Redesigning a nanobody against the endoribonuclease YbeY, round by round

Target, the endoribonuclease YbeY: MSIELDIQQAELLSDWSLTNVVQQMLDDLLQQLQAEQTYVCAVCLVDEATSAEMNNQYRHKQGATNILSFPYEAMPGVETNLLGDLIICAEVVLAEASAQNKTLEQHMSHLLVHGVLHLLGYDHVTDEQAEIMEQLEIATLAKAGFPNPYLQIDH

Starting binder, a nanobody numbered sequentially along the chain: QVQLQQSGGGLVQAGGSLRLSCAASGRFFFLYIMGWFRQAPGKEREFVGGISRLGVETTYADSVRGRFTISRDDAKATVYLQMNSLKPEDTAVYYCATADPTRRRVPSQSDLIWGQGTQVTVSS

A model of the two together, with the target as the first chain:
Amino acid sequence: MSIELDIQQAELLSDWSLTNVVQQMLDDLLQQLQAEQTYVCAVCLVDEATSAEMNNQYRHKQGATNILSFPYEAMPGVETNLLGDLIICAEVVLAEASAQNKTLEQHMSHLLVHGVLHLLGYDHVTDEQAEIMEQLEIATLAKAGFPNPYLQIDH
Amino acid sequence: QVQLQQSGGGLVQAGGSLRLSCAASGRFFFLYIMGWFRQAPGKEREFVGGISRLGVETTYADSVRGRFTISRDDAKATVYLQMNSLKPEDTAVYYCATADPTRRRVPSQSDLIWGQGTQVTVSS
């Protein structure tokens, strides 16, 4: 099982690209979850203004956000391997990575796992749902050599 | 809610070509999946083809594959159906359709947002 990412507007985040390590990580996640097919997912980088407008229109929240997920909505009676679309705000991701002392690859890798889990139907509305989703994220990232993204820095 | 305005269509001889257009109102057209359906007299509305958000994938009914091409121009918020090698059995009212991009599923055609329909008539 695998996932094919179609990265669009990559120039908005020119210091990041999809590596073989991250691709394998996402493929391993899909295999762990026993996905029934190979999926395709578009990942579109956007600026802060576009993210803010989408976040307002589709989530009824103010301001730009790091990632929005749009599950694929197939036409009735049509089969597809499209999982959905991820809309990532380049400026927010850069700012968050800096503020959290993460590399851009660490932060993007977490957001991609997070987004793919949402497209697969995982959610974090309840504390129990959030715990399940976060543990999958932590385990998936750890297998690829990335640190726990939820770890507080000990002083 | 997004509104769909169709144009194109008309009468054409068998073997000919037509291009249908479907313009969407509203923002972020690139997030909308777009589909084309058709309804011949006395028949149920049937899927013709679709194009994913961001244009990553197109899908076609077997009866039109290789003859029809769907494309989108996100700057103009418009989807096109290029129909080549038309046959009398392609005669129908053609509808464009979309769905709310925040929905995970569209279980029936009644859940779609429809254009007004465009007549295509292919004479022998």

The structures here are computed models, and each verdict on binding is a prediction drawn from those modelled interfaces, not a laboratory measurement.

Problem: If you tried I33V together with L112F in the binder, what outcome for binding would you anticipate?

Solution: A decline, by prediction. Ile33 sits in CDR1 and lies against Tyr72, Glu73 and Met75 of the target. Leu112, late in CDR3, rests on Met75 and Pro76. The model can't place the double variant with confidence, so there are no new contacts to read. Valine is smaller than isoleucine and phenylalanine bulkier than leucine, so the fit around Met75 may suffer, but the two effects can't be separated. The starting binder remains the working design.

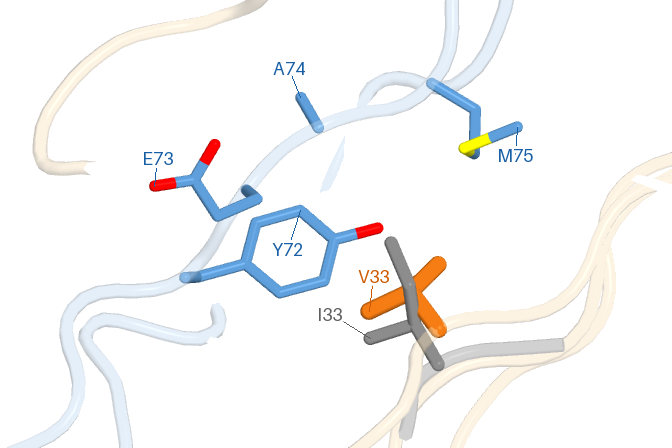
I33V in close-up, with the old side chain in gray, the new one in orange and the target's Tyr72, Glu73, Ala74 and Met75 in blue. Throughout, dashed lines are the polar contacts of just the one model drawn; the text follows the consensus of the predictions, so the two can differ.

Problem: I wonder if you could help me understand the effect of L31P plus T98L on how well the binder recognises the target.

Solution: Recognition is predicted to suffer. Leu31 in CDR1 touches four target residues, Met54, Tyr58, Phe70 and Ile87, while Thr98 at the start of CDR3 only grazes Met75. With both mutations in place, the model no longer settles on a reliable arrangement. Proline is smaller than leucine and restricts the backbone, so losing Leu31's hydrophobic reach is a plausible cause, though T98L may contribute. The working design is unchanged.

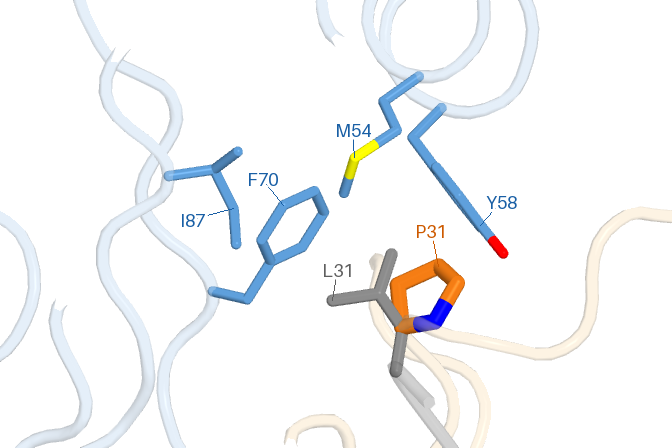
L31P in close-up, with the target's Met54, Tyr58, Phe70 and Ile87.

Problem: Is the pair P101S and L112F expected to increase the affinity of the binder for the target?

Solution: No; a large decrease is expected. Both residues belong to CDR3. Pro101 lies against the target's Tyr58 and Phe70, and Leu112 against Met75 and Pro76. The variant's position on the target can't be modelled with confidence. Serine is small and polar, so it would probably be a poor substitute for proline beside two aromatic rings. L112F was also present in the first round's losing pair, but neither round tests it alone. Neither mutation is kept.

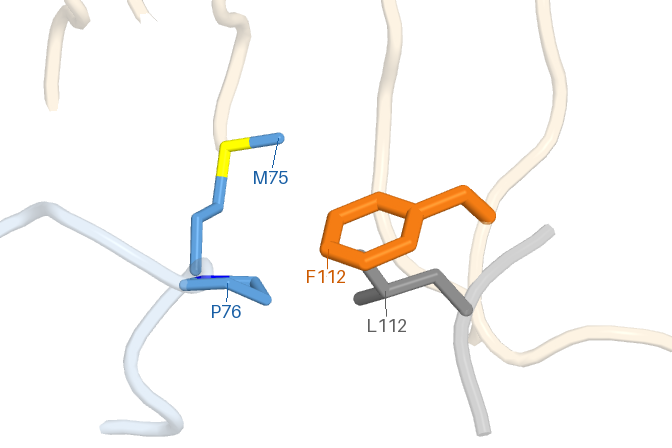
L112F in close-up, with the target's Met75 and Pro76.

Problem: I'm sorry to bother you, but could you say whether F28L with R53H is a favourable change for binding the target?

Solution: No, it is predicted to be strongly unfavourable. Phe28 in CDR1 covers Glu53, Met54, Gln57 and Tyr58 of the target. Arg53 in CDR2 forms a salt bridge with the target's Asp85, and its side chain hydrogen-bonds to the backbone of Phe70 and Pro71. The variant gets no dependable pose. Histidine is shorter than arginine and usually carries less positive charge, so it may not replace that network. F28L also removes an aromatic ring, so the blame stays shared. The working design stands.

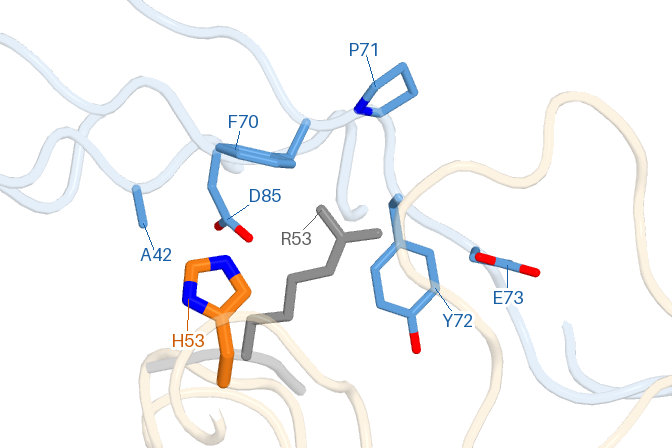
R53H in close-up, the variant laid onto the earlier design's pose, with the target's Ala42, Phe70, Pro71, Tyr72, Glu73 and Asp85.

Problem: Explain whether the E57D, L112I variant gains or loses affinity for the target compared with the working design.

Solution: It is predicted to lose a great deal of affinity. Glu57 in CDR2 hydrogen-bonds to the target's Thr80 and lies against Leu82, while Leu112 in CDR3 contacts Met75 and Pro76. Once both are changed, the modelled complex can't be trusted in detail. Aspartate keeps the negative charge but is shorter, so it may fall short of Thr80. Isoleucine keeps the hydrophobic character of leucine in a different shape. The round doesn't say which matters more, and both mutations are dropped.

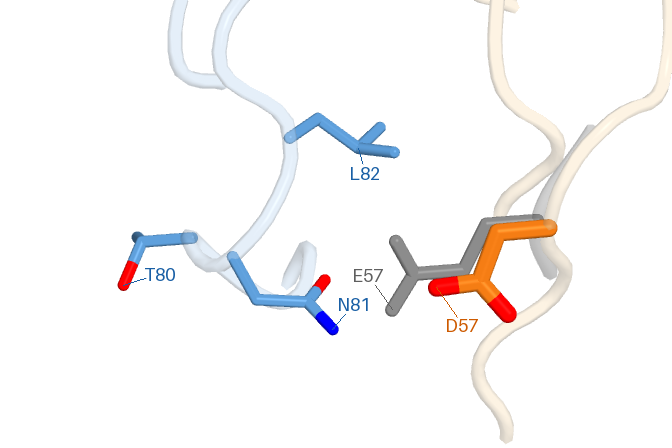
E57D in close-up, with the target's Thr80, Asn81 and Leu82.

Problem: Does combining V106Q with P107L compromise binding relative to the working design?

Solution: No, it's a large predicted improvement. These are neighbours in CDR3. Val106 had touched Glu73 and Pro76 of the target, and Gln106 now only skims Tyr72. Pro107 had hardly met Pro76, whereas Leu107 lies against Glu73. Elsewhere, the binder's Arg53 adds a salt bridge with Glu73, and Val56 reaches Val40 and Leu82. Some CDR1 contacts go, including Tyr32's hydrogen bond to Tyr58. The new pairing of opposite charges at Glu73 may help, but the round can't divide the credit. Both mutations are carried forward in a new working design.

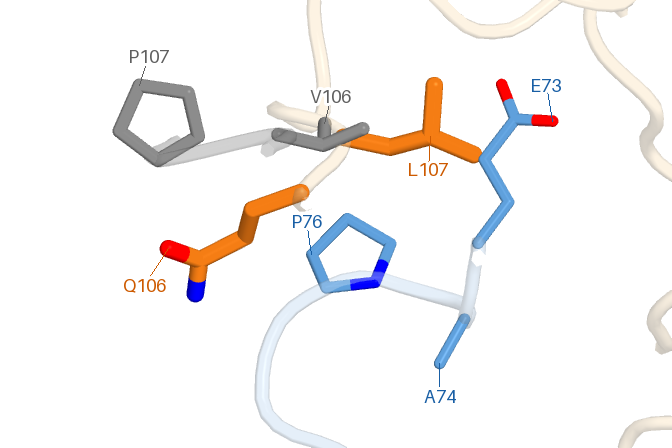
V106Q and P107L in close-up, with the target's Glu73, Ala74 and Pro76.

Problem: If you tried Y32V and P101R in the binder, what outcome for binding would you anticipate?

Solution: A steep decline, by prediction. In the working design Tyr32 of CDR1 only brushes the target's Tyr58, and Pro101 of CDR3 lies against the same residue. Val32 finds no lasting partner. Arg101 forms a salt bridge with Glu73, and Leu107 picks up contacts with Ala74. Against that, the binder's Phe37 and Phe47 both leave Met75, and Val56 leaves Leu82. One new charge pair probably doesn't repay that loss of hydrophobic contact. Neither mutation is adopted.

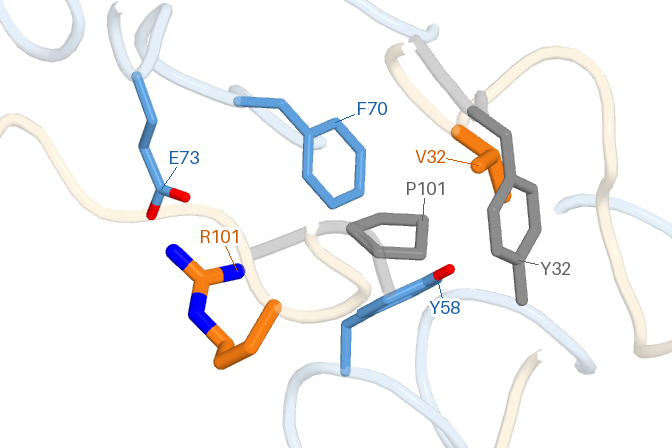
P101R and Y32V in close-up, with the target's Tyr58, Phe70 and Glu73.

Problem: I wonder if you could help me understand the effect of F30Y with T98P on how well the binder recognises the target.

Solution: Recognition is predicted to suffer badly. Phe30 in CDR1 rests on the target's Met54, and Thr98 in CDR3 comes only marginally near Met75. The variant yields no interface firm enough to interpret. Tyrosine adds a polar hydroxyl to phenylalanine's ring, which may be unwelcome beside Met54, but T98P could equally disturb the loop it sits in. The working design holds.

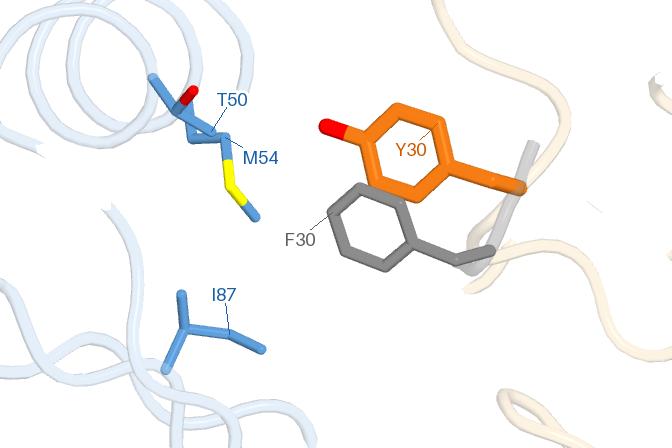
F30Y in close-up, the variant laid onto the earlier design's pose, with the target's Thr50, Met54 and Ile87.

Problem: Is I33Y alongside R105H expected to increase the affinity of the binder for the target?

Solution: No; a decrease is expected. Ile33 touches Glu73, Ala74 and Met75, and Tyr33 meets Tyr72 and Met75 instead. In CDR3, Arg105 had lain against Tyr72, with its side chain hydrogen-bonded to the backbone of the target's Leu119; His105 merely skirts Glu73. Tyr32 regains its hydrogen bond to Tyr58, yet Phe37 and Phe47 lose Met75, and Arg53 loses its salt bridge with Glu73. Tyrosine's extra bulk may be what unsettles the Met75 region, though R105H is a second suspect. Both are set aside.

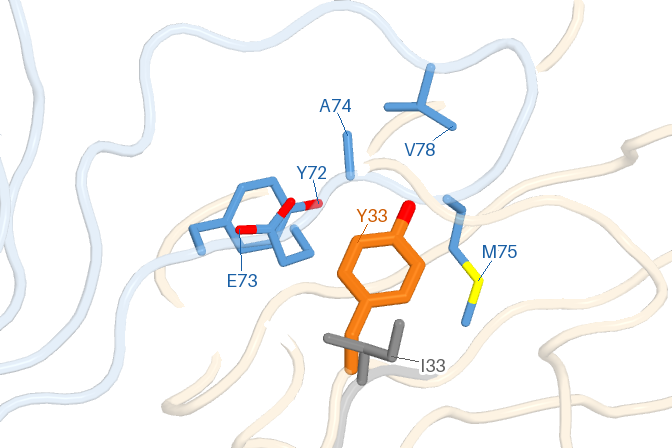
I33Y in close-up, with the target's Tyr72, Glu73, Ala74, Met75 and Val78.

Problem: I'm sorry to bother you, but could you say whether R105G with L107R is a favourable change for binding the target?

Solution: No, it is predicted to be very unfavourable. Gly105 gives up the arginine's contacts with Tyr72 and Leu119, but its own backbone hydrogen-bonds to Glu73. Arg107 leaves Glu73, where Leu107 had rested, and just reaches Pro76. Arg53's salt bridge with Glu73 also disappears, as does Val56's contact with Leu82. Swapping a hydrophobic side chain for a charged one at 107 may be costly, but R105G came with it. The working design is retained.

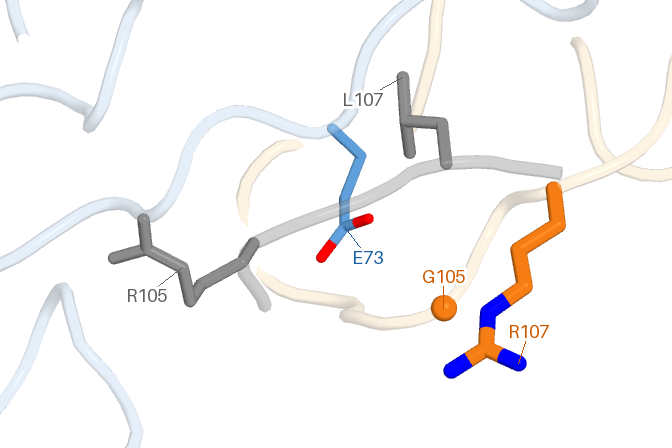
R105G and L107R in close-up, the old binder laid onto the new pose, with the target's Glu73.

Problem: Explain whether the G35D, R104I variant gains or loses affinity for the target compared with the working design.

Solution: It is predicted to lose much of its affinity. Gly35, at the end of CDR1, lies close to the target's Met75 without making much contact. Arg104 in CDR3 is similarly marginal to Pro71, Tyr72 and Glu73. The model offers no trustworthy placement for the variant. Aspartate brings a negative charge and a side chain to a spot beside a hydrophobic methionine, a likely source of trouble, but R104I isn't cleared. Neither is kept.

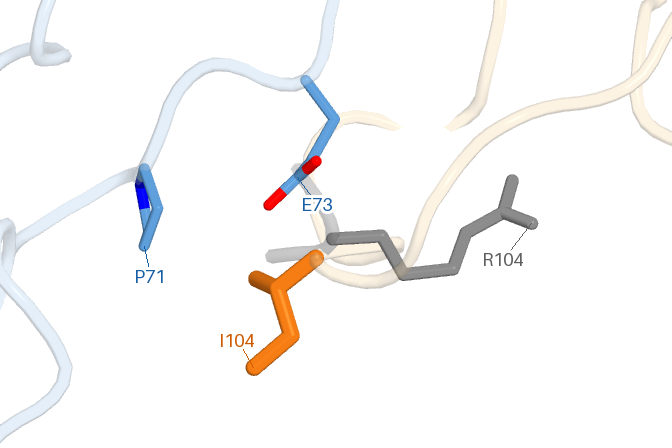
R104I in close-up, with the target's Pro71 and Glu73.

Problem: Does pairing I33L with R105G compromise binding relative to the working design?

Solution: No, it's a predicted improvement. Leu33 keeps the contacts of Ile33 with Glu73, Ala74 and Met75. Gly105 trades the arginine's side-chain contacts for backbone-to-backbone hydrogen bonds with Tyr72 and Ala74. Nearby, Arg103 gains contact with Glu73 and moves away from the like-charged Arg59 of the target, while Thr102 exchanges its hydrogen bonds to Glu73 for contact with Tyr58. With no side chain, glycine may let the loop's backbone come close. R105G was in a losing pair two rounds ago, so its company seems to matter. Both mutations join the working design.

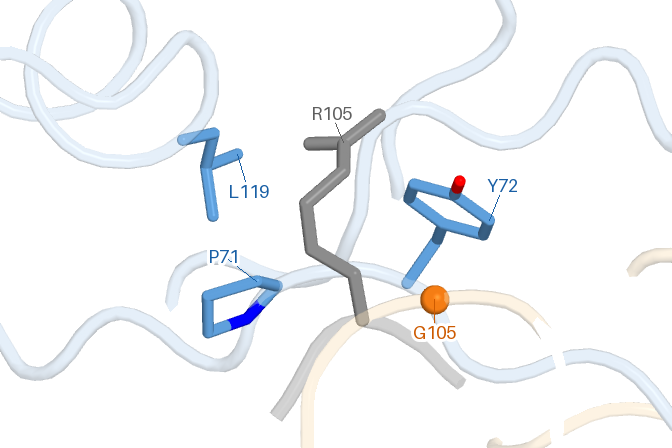
R105G in close-up, with the target's Pro71, Tyr72 and Leu119.

Problem: If you tried R104Y and L112M in the binder, what outcome for binding would you anticipate?

Solution: Essentially no change, by prediction. Arg104 had lain against Pro71, with its side chain hydrogen-bonded to the backbone of Leu119. Tyr104 keeps the first contact and loses the second. Met112 holds on to both Met75 and Pro76, as might be expected of another flexible hydrophobic residue. Gln106 gains a side-chain hydrogen bond to the backbone of Ala74, while Arg103 loses its contacts with Glu73. Gains and losses seem to balance. The working design stays as it was.

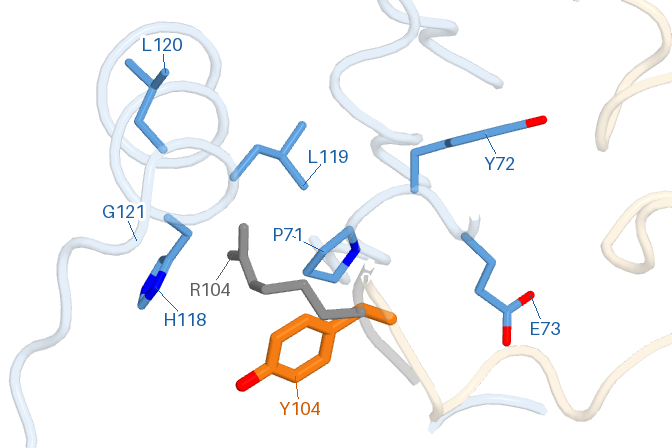
R104Y in close-up, with the target's Pro71, Tyr72, Glu73, His118, Leu119, Leu120 and Gly121.

Problem: I wonder if you could help me understand the effect of R103L together with R104P on how well the binder recognises the target.

Solution: Recognition is predicted to improve. Arg103 had touched Glu73 and hydrogen-bonded to it through its own backbone; Leu103 makes only passing contact with Tyr72 and Glu73. Pro104 keeps Arg104's place against Pro71 but not the hydrogen bond to Leu119. On paper this is a net loss of contacts, so they don't explain the gain. Both mutations enter the working design.

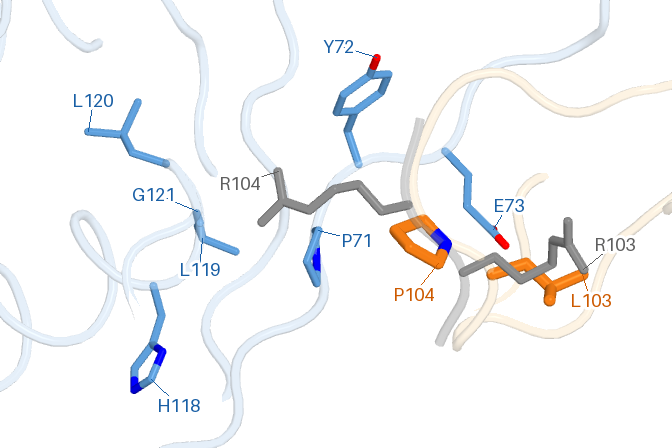
R104P and R103L in close-up, with the target's Pro71, Tyr72, Glu73, His118, Leu119, Leu120 and Gly121.

Problem: Is P101I with L103K expected to increase the affinity of the binder for the target?

Solution: No; a decrease is expected. Ile101 keeps Pro101's contact with Tyr58 and adds Phe70. Lys103 has only a faint contact with Glu73, much like the leucine before it, and Thr102 between them comes away from Tyr58. The extra contact at Phe70 evidently isn't enough in the model. Lysine restores a positive charge at 103, which may not suit the spot, but P101I can't be ruled out. Both are discarded.

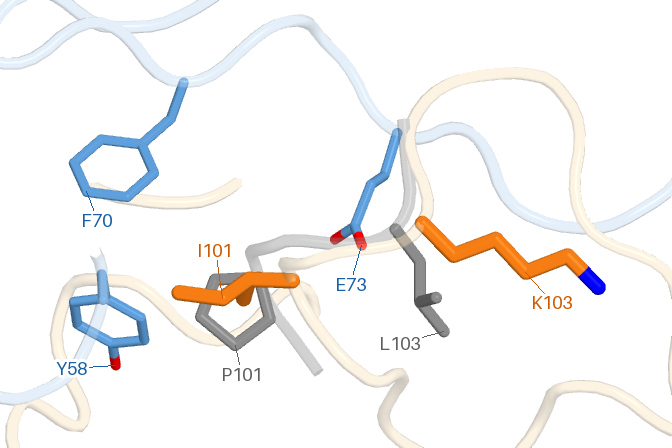
P101I and L103K in close-up, with the target's Tyr58, Phe70 and Glu73.

Problem: I'm sorry to bother you, but could you say whether L33P with L103F is a favourable change for binding the target?

Solution: No, it is predicted to be highly unfavourable. Leu33 spans Glu73, Ala74 and Met75, and Pro33 keeps only Met75. Phe103 does little more than skim Glu73. The losses spread: Arg53's salt bridge with Glu73, Pro104's contact with Pro71, and one of Gly105's backbone hydrogen bonds, the one with Tyr72. Proline's smaller, stiffer side chain probably can't cover what leucine did, though L103F may share the fault. The working design is unaltered.

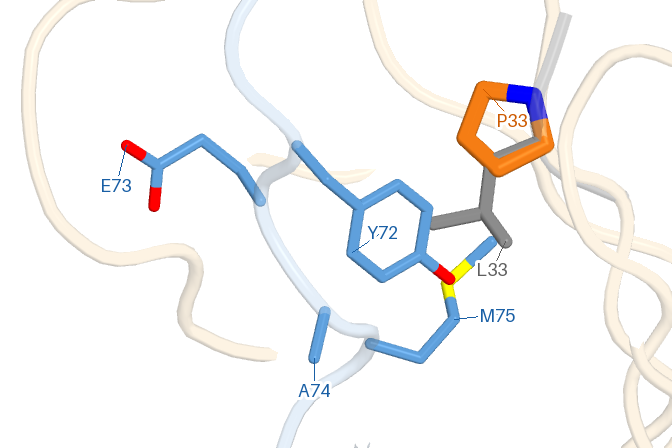
L33P in close-up, with the target's Tyr72, Glu73, Ala74 and Met75.

Problem: Explain whether the G105S, L107Q variant gains or loses affinity for the target compared with the working design.

Solution: It is predicted to lose affinity heavily. Gly105's paired backbone hydrogen bonds with Tyr72 and Ala74 give way to a single one from Ser105's backbone to Glu73. Leu107 had lain against Glu73 and Ala74 and bonded to Ala74 through its backbone, while Gln107 hardly meets Pro76. Gln106 also loses its hydrogen bond to the backbone of Met75. A polar side chain at 107 may be a poor stand-in for leucine, but G105S could matter as much. Neither goes forward.

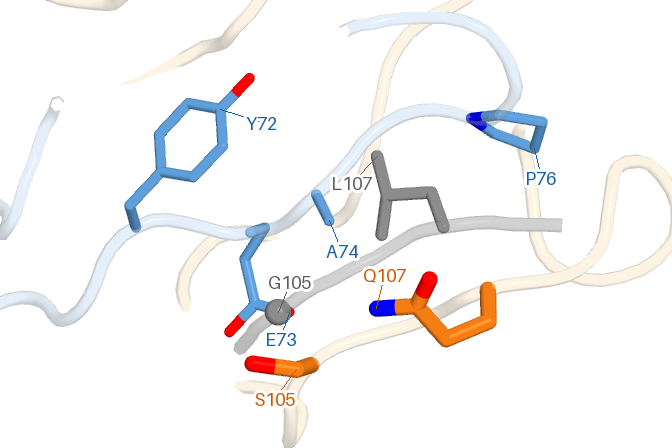
G105S and L107Q in close-up, with the target's Tyr72, Glu73, Ala74 and Pro76.

Problem: Does making E57Q and Q106A together compromise binding relative to the working design?

Solution: No, it is predicted to match it. Gln57 keeps Glu57's hydrogen bond to Thr80 and contact with Leu82, and adds a hydrogen bond to Asn81. Ala106 loses Gln106's side-chain hydrogen bonds to the backbone of Met75 and Val78. Glutamine is about as long as glutamate and still polar, which may be why position 57 copes without the charge. The working design isn't replaced.

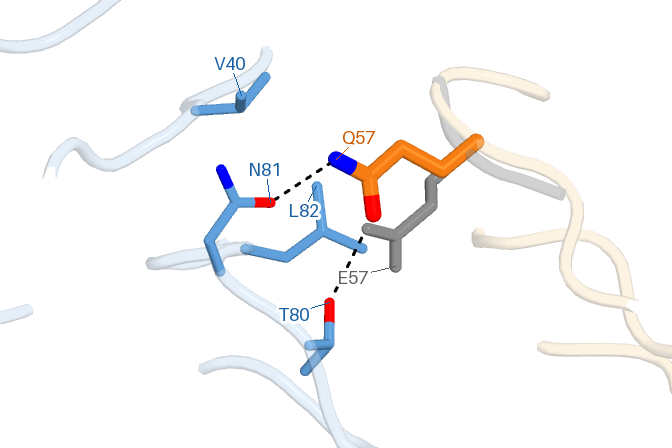
E57Q in close-up, with the target's Val40, Thr80, Asn81 and Leu82.

The best design overall is therefore the one set by R103L and R104P. It carries six mutations from the start, I33L, R103L, R104P, R105G, V106Q and P107L, and is predicted to bind far better than the starting binder.

Final binder: QVQLQQSGGGLVQAGGSLRLSCAASGRFFFLYLMGWFRQAPGKEREFVGGISRLGVETTYADSVRGRFTISRDDAKATVYLQMNSLKPEDTAVYYCATADPTLPGQLSQSDLIWGQGTQVTVSS

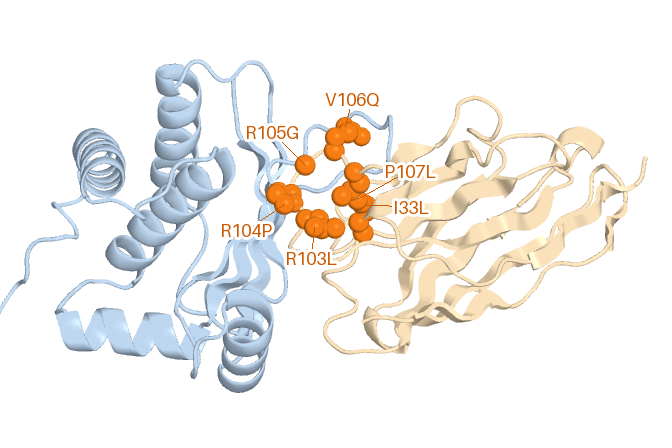
The whole final complex, with the target in pale blue, the binder in pale orange and the side chains that differ from the start as orange spheres.

What does this target want from a binder? The predictions favor a hydrophobic surface around Met75, built from Leu33, Phe37, Phe47 and Leu112. At 33, leucine did well, while valine, tyrosine and proline all sat in losing pairs. At 112, methionine was tolerated, but phenylalanine and isoleucine appeared only in losing pairs. CDR1 adds Phe28, Phe30 and Leu31 against the helix residues around Met54 and Tyr58, and nothing tried at those positions helped.

Charge seems to pay where it has a partner. Arg53 pairs with Asp85 and Glu73, and its one replacement, histidine, came in a losing pair. Position 57 appears to want a long polar side chain that reaches Thr80: glutamine held level, while the shorter aspartate was in a pair that failed.

In CDR3, the predictions favor glycine at 105, leucine at 107 and proline at 101. Arginine and glutamine at 107 both fell in badly losing pairs, as did serine and arginine at 101. Leucine at 103 and proline at 104 came in together with a gain the contacts don't explain. Position 106 looks more forgiving. The things to avoid are polar or charged side chains in place of leucine at 107, and proline at 31 or 33. Nearly every mutation was tested with a partner, so these are leanings, not proven rules.